User: The target is the phosphohistidine phosphatase SixA: MKVCIMRHGEAGFSASSDASRTLTDYGIEQAKQAGIWLKEQNFHFDLGLVSPYLRAQQTLTELSSQVSVAKVTTDKFLVPGGSASYIADTLTMLVTNGVNNVIVVSHLPLVGYLVNELCPHVSPPMFPTAAIACVELSLDASGKLEWFHQA
The starting minibinder is: HSAAAEEELRQAIRQFIREVERQAEEDPLYSLLAEILRDVLEEEELSRAALEDFINRLRRFKAEVEESEYSDLKEEIEFIIFLLERFLAQ

The two are predicted to dock like this:
Amino acid sequence: MKVCIMRHGEAGFSASSDASRTLTDYGIEQAKQAGIWLKEQNFHFDLGLVSPYLRAQQTLTELSSQVSVAKVTTDKFLVPGGSASYIADTLTMLVTNGVNNVIVVSHLPLVGYLVNELCPHVSPPMFPTAAIACVELSLDASGKLEWFHQA
Amino acid sequence: HSAAAEEELRQAIRQFIREVERQAEEDPLYSLLAEILRDVLEEEELSRAALEDFINRLRRFKAEVEESEYSDLKEEIEFIIFLLERFLAQ
């Protein structure tokens, strides 16, 4: 199973709460360009897992305007301070259920923690906004970091 | 830890400085983070004592960022600390 782990696009500073911060115009463009690039790599996502935070939701929305995402699930464990081990367990279950391609949209530090959880012998990359790490997750729950893309 | 692992860490810090400097135009607290990260790159050798000092500086800075500050700054500091601690554990 291929797991694309993505940090949300650039977000603004002004909001009524951290969870309600929206993407900047640059952040929207980052998300669209990431989707275009993923389509050029022939991706078709069976599932998108996304943080309930608005900047992550908007990132997936803009990305999915360019690349196919068949189903979207909001997962509270993808919030800032969420659980990389819980998400890794979820991904392991999806592998055994025959899911082929998953996009995960979350935040620092969690995206880096998740790469480390799936690939414990690999130093996780620094994630700029809208950056994507692709992990090949095997049936035995072992992960290999295949590539890293930044806008 | 190896010279290759140290260079990998330095490359990650350089990439992070580029993002932090972009944000510093809108939030001057990002300029303070950039200063700490540049000091890491200026160290000739990333000794255990130097890295522990940088981690402590980052922890103090994170603690001073107000809870009402709506930015990615605390999340970014937390990830940098994780990278430094992971490097120390190798």
Where do they meet?

Expert: Binder helix 1 runs past the target's Glu10, Phe13 and Met126. Helix 4 sets Asp72 against the target's Arg7, Arg21 and Arg55, and lays Phe79 and Phe82 on a patch including Leu108, Pro109, Tyr113 and Pro124. All structures and binding outcomes here are computed, and none is measured.

User: What does E78R/F79V/F82L do in round one?

Expert: Computed binding goes down sharply. Binder Glu78 and both phenylalanines originally cover the target patch around Pro109 and Tyr113, but the mutant cannot be placed reliably. Smaller side chains may leave that surface underfilled.

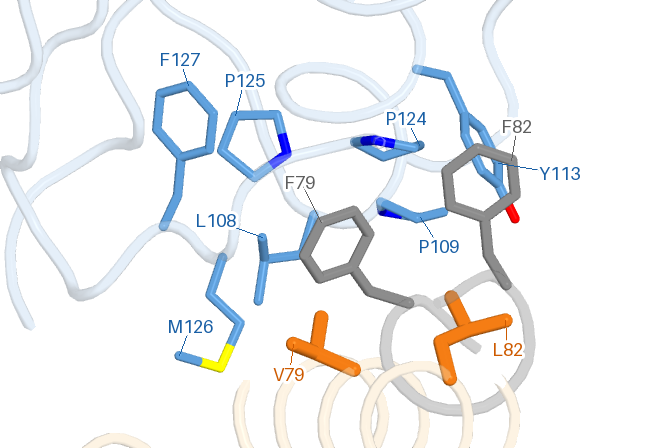
F79V and F82L near target Leu108, Pro109, Tyr113 and Pro124, with old side chains gray, new ones orange and target residues blue. In every panel, a dashed line is a polar contact in that particular model; the discussion ignores those that don't recur across predictions.

User: And E19G/E75V/E78L?

Expert: Predicted binding is greatly reduced. Binder Gly19 gives up a salt bridge to target Arg7 and a hydrogen bond to Thr129's backbone; glycine also tends to loosen helices. Val75 touches target Leu108 and Pro109 but cannot pair with Arg55, while Leu78 loses Pro109.

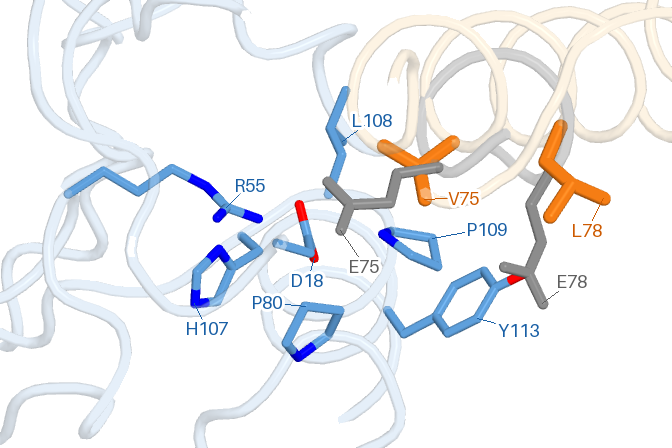
E75V and E78L beside target Asp18, Arg55, Leu108 and Pro109.

User: What about Q23M/F82I?

Expert: Again, computed binding goes far down. Binder Met23 keeps target Phe13 and adds Glu10, but Ile82 holds only Tyr113, losing Asn116. Binder Arg86 also lets go of Asn116. A branched side chain probably lacks the ring's reach.

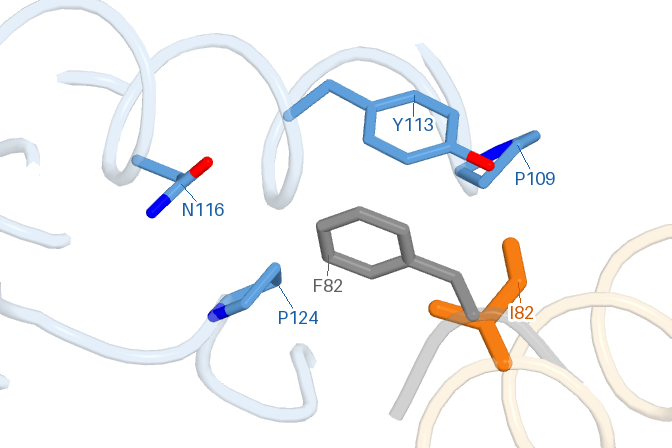
F82I with target Tyr113, Asn116 and Pro124.

User: Next comes E75S/E78I.

Expert: Predicted binding is essentially unchanged, so the start remains the incumbent. Binder Ser75 trades the salt bridge with target Arg55 for a hydrogen bond to Leu108's backbone, and no longer puts a negative charge near Asp18. These effects may cancel. Ile78 still rests on target Pro109.

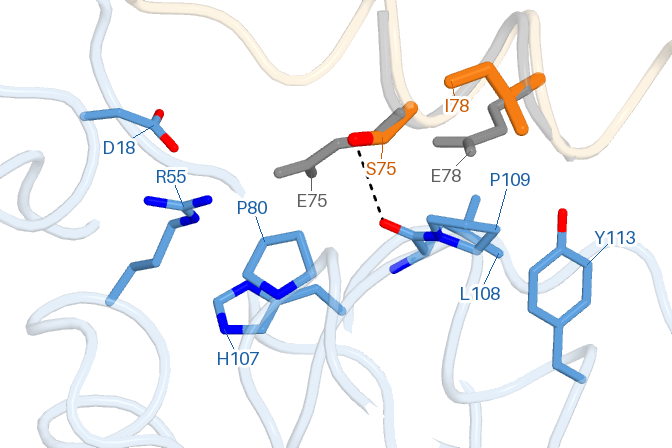
E75S and E78I near target Asp18, Arg55, Leu108 and Pro109.

User: How does A12L/D72Y/F79T fare?

Expert: There is a large reduction in predicted binding, and no dependable pose. Binder Ala12 only grazes target Met126 beforehand, so the likelier causes are losing Asp72's charge among the target arginines and Phe79's broad nonpolar face.

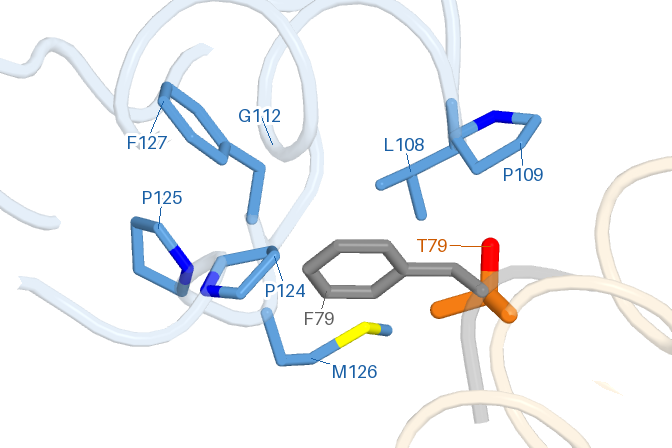
F79T amid target Leu108, Pro109, Gly112 and Pro124.

User: And E8D/F82L?

Expert: Computed binding goes down steeply, again without a trustworthy pose. Binder Glu8 merely brushes target Ser123 in the incumbent, which casts suspicion on removing Phe82 from the target's Tyr113 and Asn116.

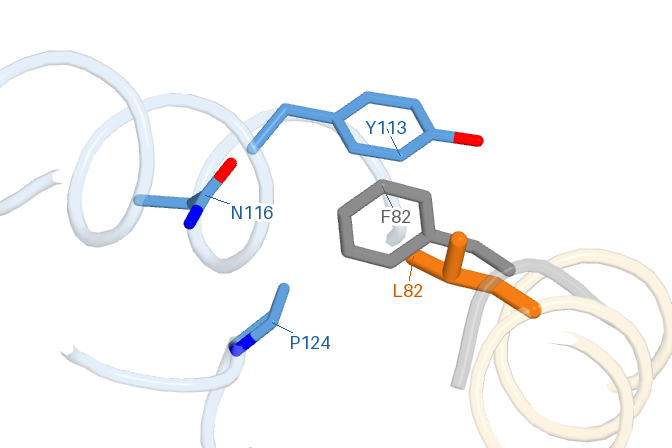
F82L facing target Tyr113, Asn116 and Pro124.

User: What follows from E19A/R22M?

Expert: Predicted binding is reduced. Binder Ala19 touches target Pro128 but drops the bonds to Arg7 and Thr129. Met22 cannot form arginine's salt bridge with target Glu10, and several binder residues slip off Phe13. These polar links may help seat helix 1.

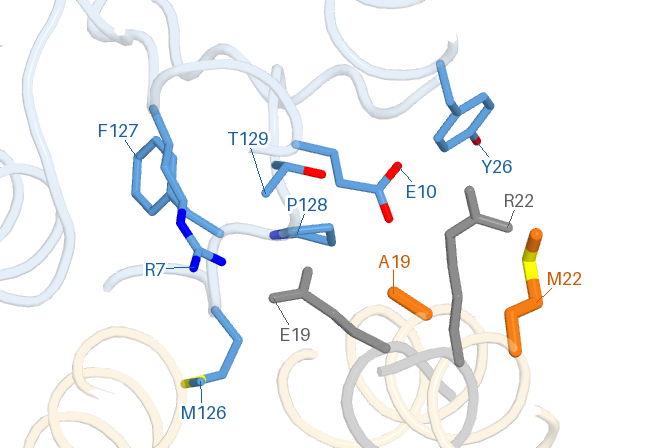
E19A and R22M with target Arg7, Glu10, Tyr26 and Thr129.

User: Round eight is Y70R/L83Y.

Expert: Computed binding goes down. Binder Tyr70 lies against target Ser17, Asp18 and Arg21, whereas Arg70 finds no lasting partner. Tyr83 reaches target Ser123, but binder Glu19 loses its bonds to Arg7 and Thr129, suggesting a wider shift.

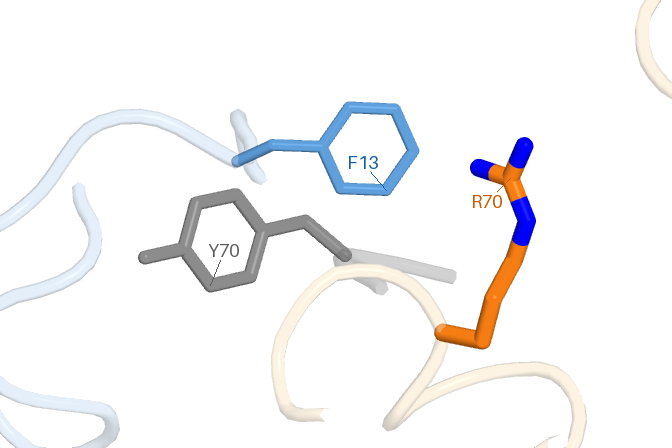
Y70R near target Phe13, with the old binder superimposed on the new pose.

User: What happens with D72K/L83I?

Expert: Predicted binding is severely reduced, and the placement becomes uncertain. Lysine puts a positive charge where binder Asp72 pairs with target Arg7, Arg21 and Arg55, so repulsion is plausible. Binder Leu83 has little contact to lose, only skimming target Pro124.

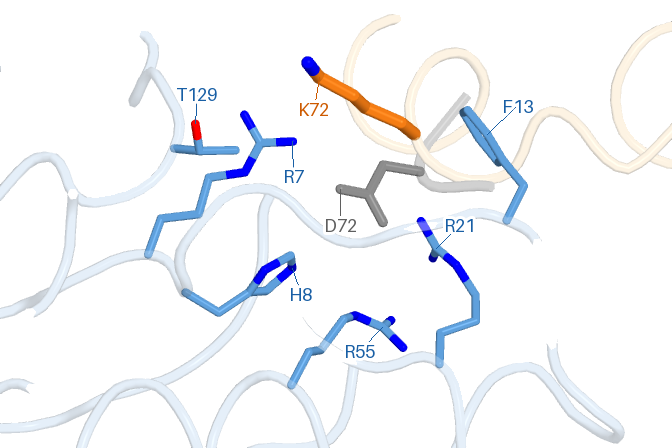
D72K among target Arg7, Arg21 and Arg55.

User: And E26R/F82W?

Expert: Computed binding goes up, making this the incumbent. Binder Arg26 keeps target Phe13 while adding a salt bridge to Glu10 and a hydrogen bond to Ala11's backbone. Trp82 retains target Tyr113 and Asn116, and its larger ring extends to Pro124. Either mutation could be responsible. Binder Glu19 loses its bridge to target Arg7, so that link appears dispensable.

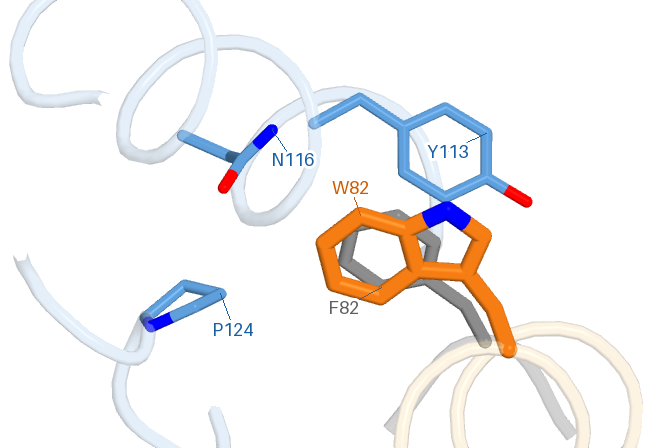
F82W alongside target Tyr113, Asn116 and Pro124.

User: What does E8N/E19R/R26N do to that design?

Expert: It sends computed binding far down. Binder Arg19 replaces a hydrogen bond to target Thr129 with a positive charge near Arg7, which probably repels it. The shorter Asn26 loses target Glu10, Ala11 and Phe13, and Asn8 hardly reaches Ser123.

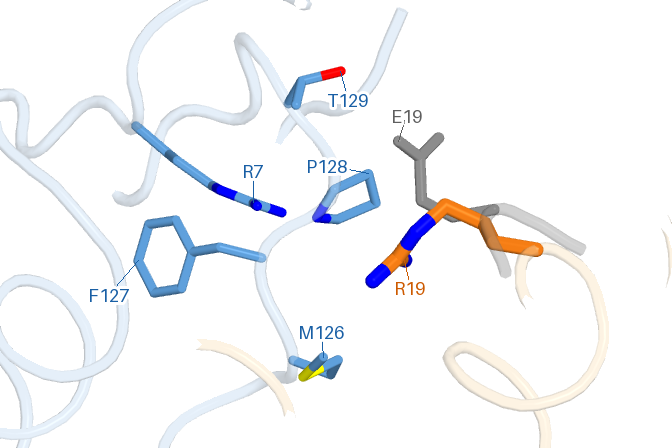
E19R near target Arg7, Pro128 and Thr129.

User: How about I17L/E76D?

Expert: Predicted binding is reduced. Binder Asp76 keeps the salt bridge to target Arg7 but, being shorter, no longer nestles against it. Position 17 has no steady target contact with either residue, yet binder Arg22 loses target Glu10 and Tyr26, so an indirect effect is possible.

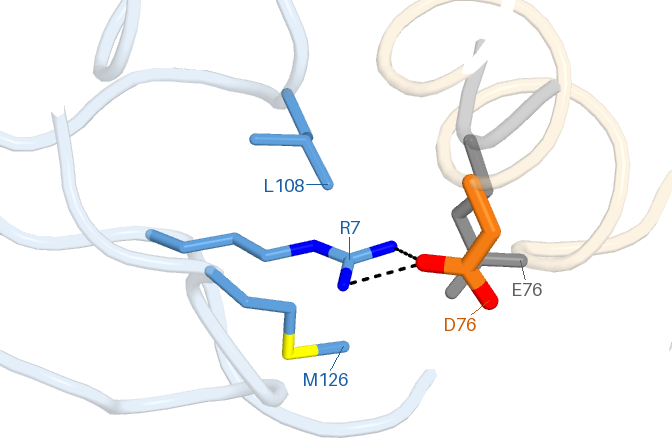
E76D beside target Arg7, Leu108 and Met126.

User: And A12I/L32K/E75Q?

Expert: Predicted binding is improved, and these mutations join the incumbent. Binder Gln75 stays on target Pro80, shedding both the Arg55 salt bridge and the like charge near Asp18. Ile12 lightly touches target Ser123, Pro124 and Met126, while position 32 stays clear of the target. Binder Glu8 and Arg22 gain hydrogen bonds to target Ser123 and Thr129, respectively. Relieving repulsion may help, but the earlier round with Ser75 brings no gain, and no mutation is isolated.

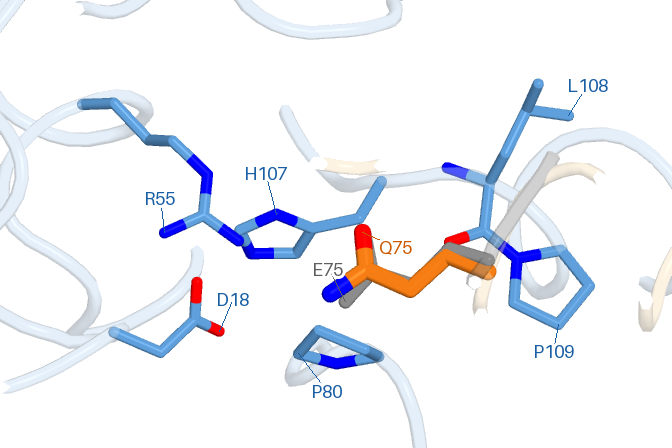
E75Q with target Asp18, Arg55 and Pro80.

User: What comes of I17L/L58F?

Expert: Computed binding goes down. Neither binder position steadily touches the target before or after, so their contacts do not explain it. Altered packing within the binder might be why Arg22 loses target Thr129 and Arg26 loses its bond to Ala11.

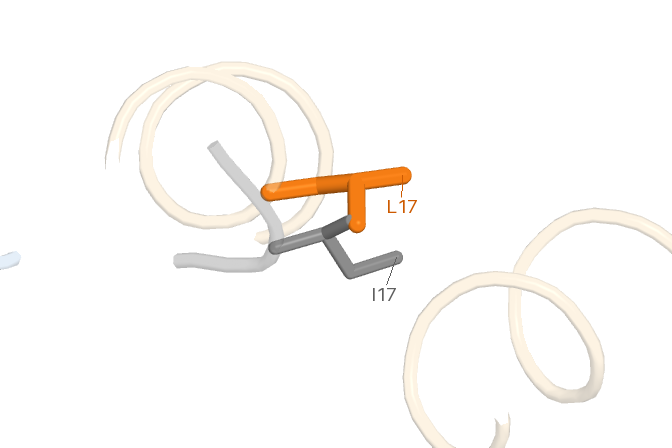
I17L, with no target residue close enough to draw.

User: And R22Q/Q23N/R86M?

Expert: The reduction in predicted binding is large. Binder Gln22 loses target Glu10 and Thr129, Asn23 gives up its faint contacts, and Arg26 also parts from Glu10. Met86 cannot reproduce arginine's hydrogen bonds to target Asn116, Ser123 and Val122's backbone. Both helices thus seem to lose polar anchors.

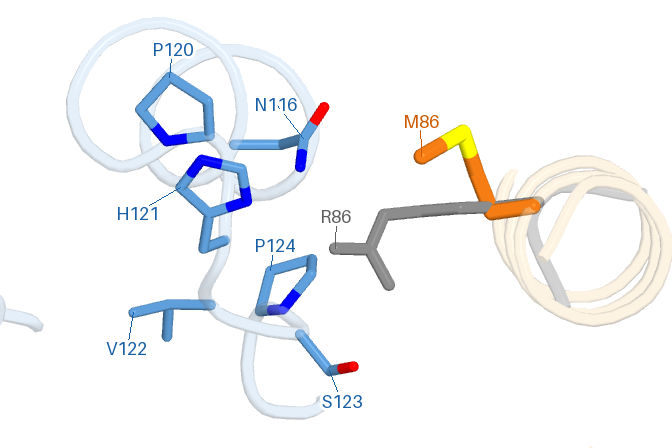
R86M near target Asn116, Val122 and Ser123.

User: Which design is best overall?

Expert: The incumbent carrying A12I/E26R/L32K/E75Q/F82W, with a confidently modelled interface and predicted binding greatly improved over the start: HSAAAEEELRQIIRQFIREVERQAERDPLYSKLAEILRDVLEEEELSRAALEDFINRLRRFKAEVEESEYSDLKQEIEFIIWLLERFLAQ

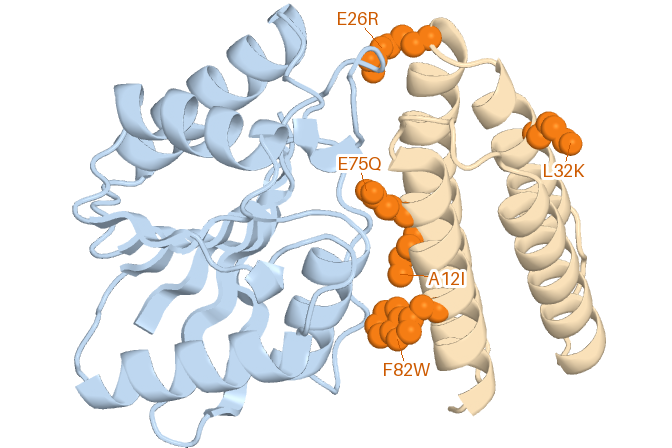
The final complex, with the target pale blue, the binder pale orange and side chains that differ from the start as orange spheres.

User: So what does this target want from a binder?

Expert: The predictions favor aromatic rings at binder positions 79 and 82, covering the target patch from Leu108 to Pro124, and Tyr70 along target Ala15 to Asp18. They favor Asp72 and Glu76 facing the target's arginines, Arg22 and Arg26 facing its Glu10, and Arg86 bonding around its Asn116 and Ser123. Binder position 75 accepts a neutral polar residue, while glutamate fares best among those tried at 19.

They disfavor smaller, nonaromatic side chains at binder positions 79 and 82, positive charge at 19 or 72, and removal of the anchoring arginines. Even changes away from the interface can reduce predicted binding. Since every round combines mutations, each single-position preference remains an inference.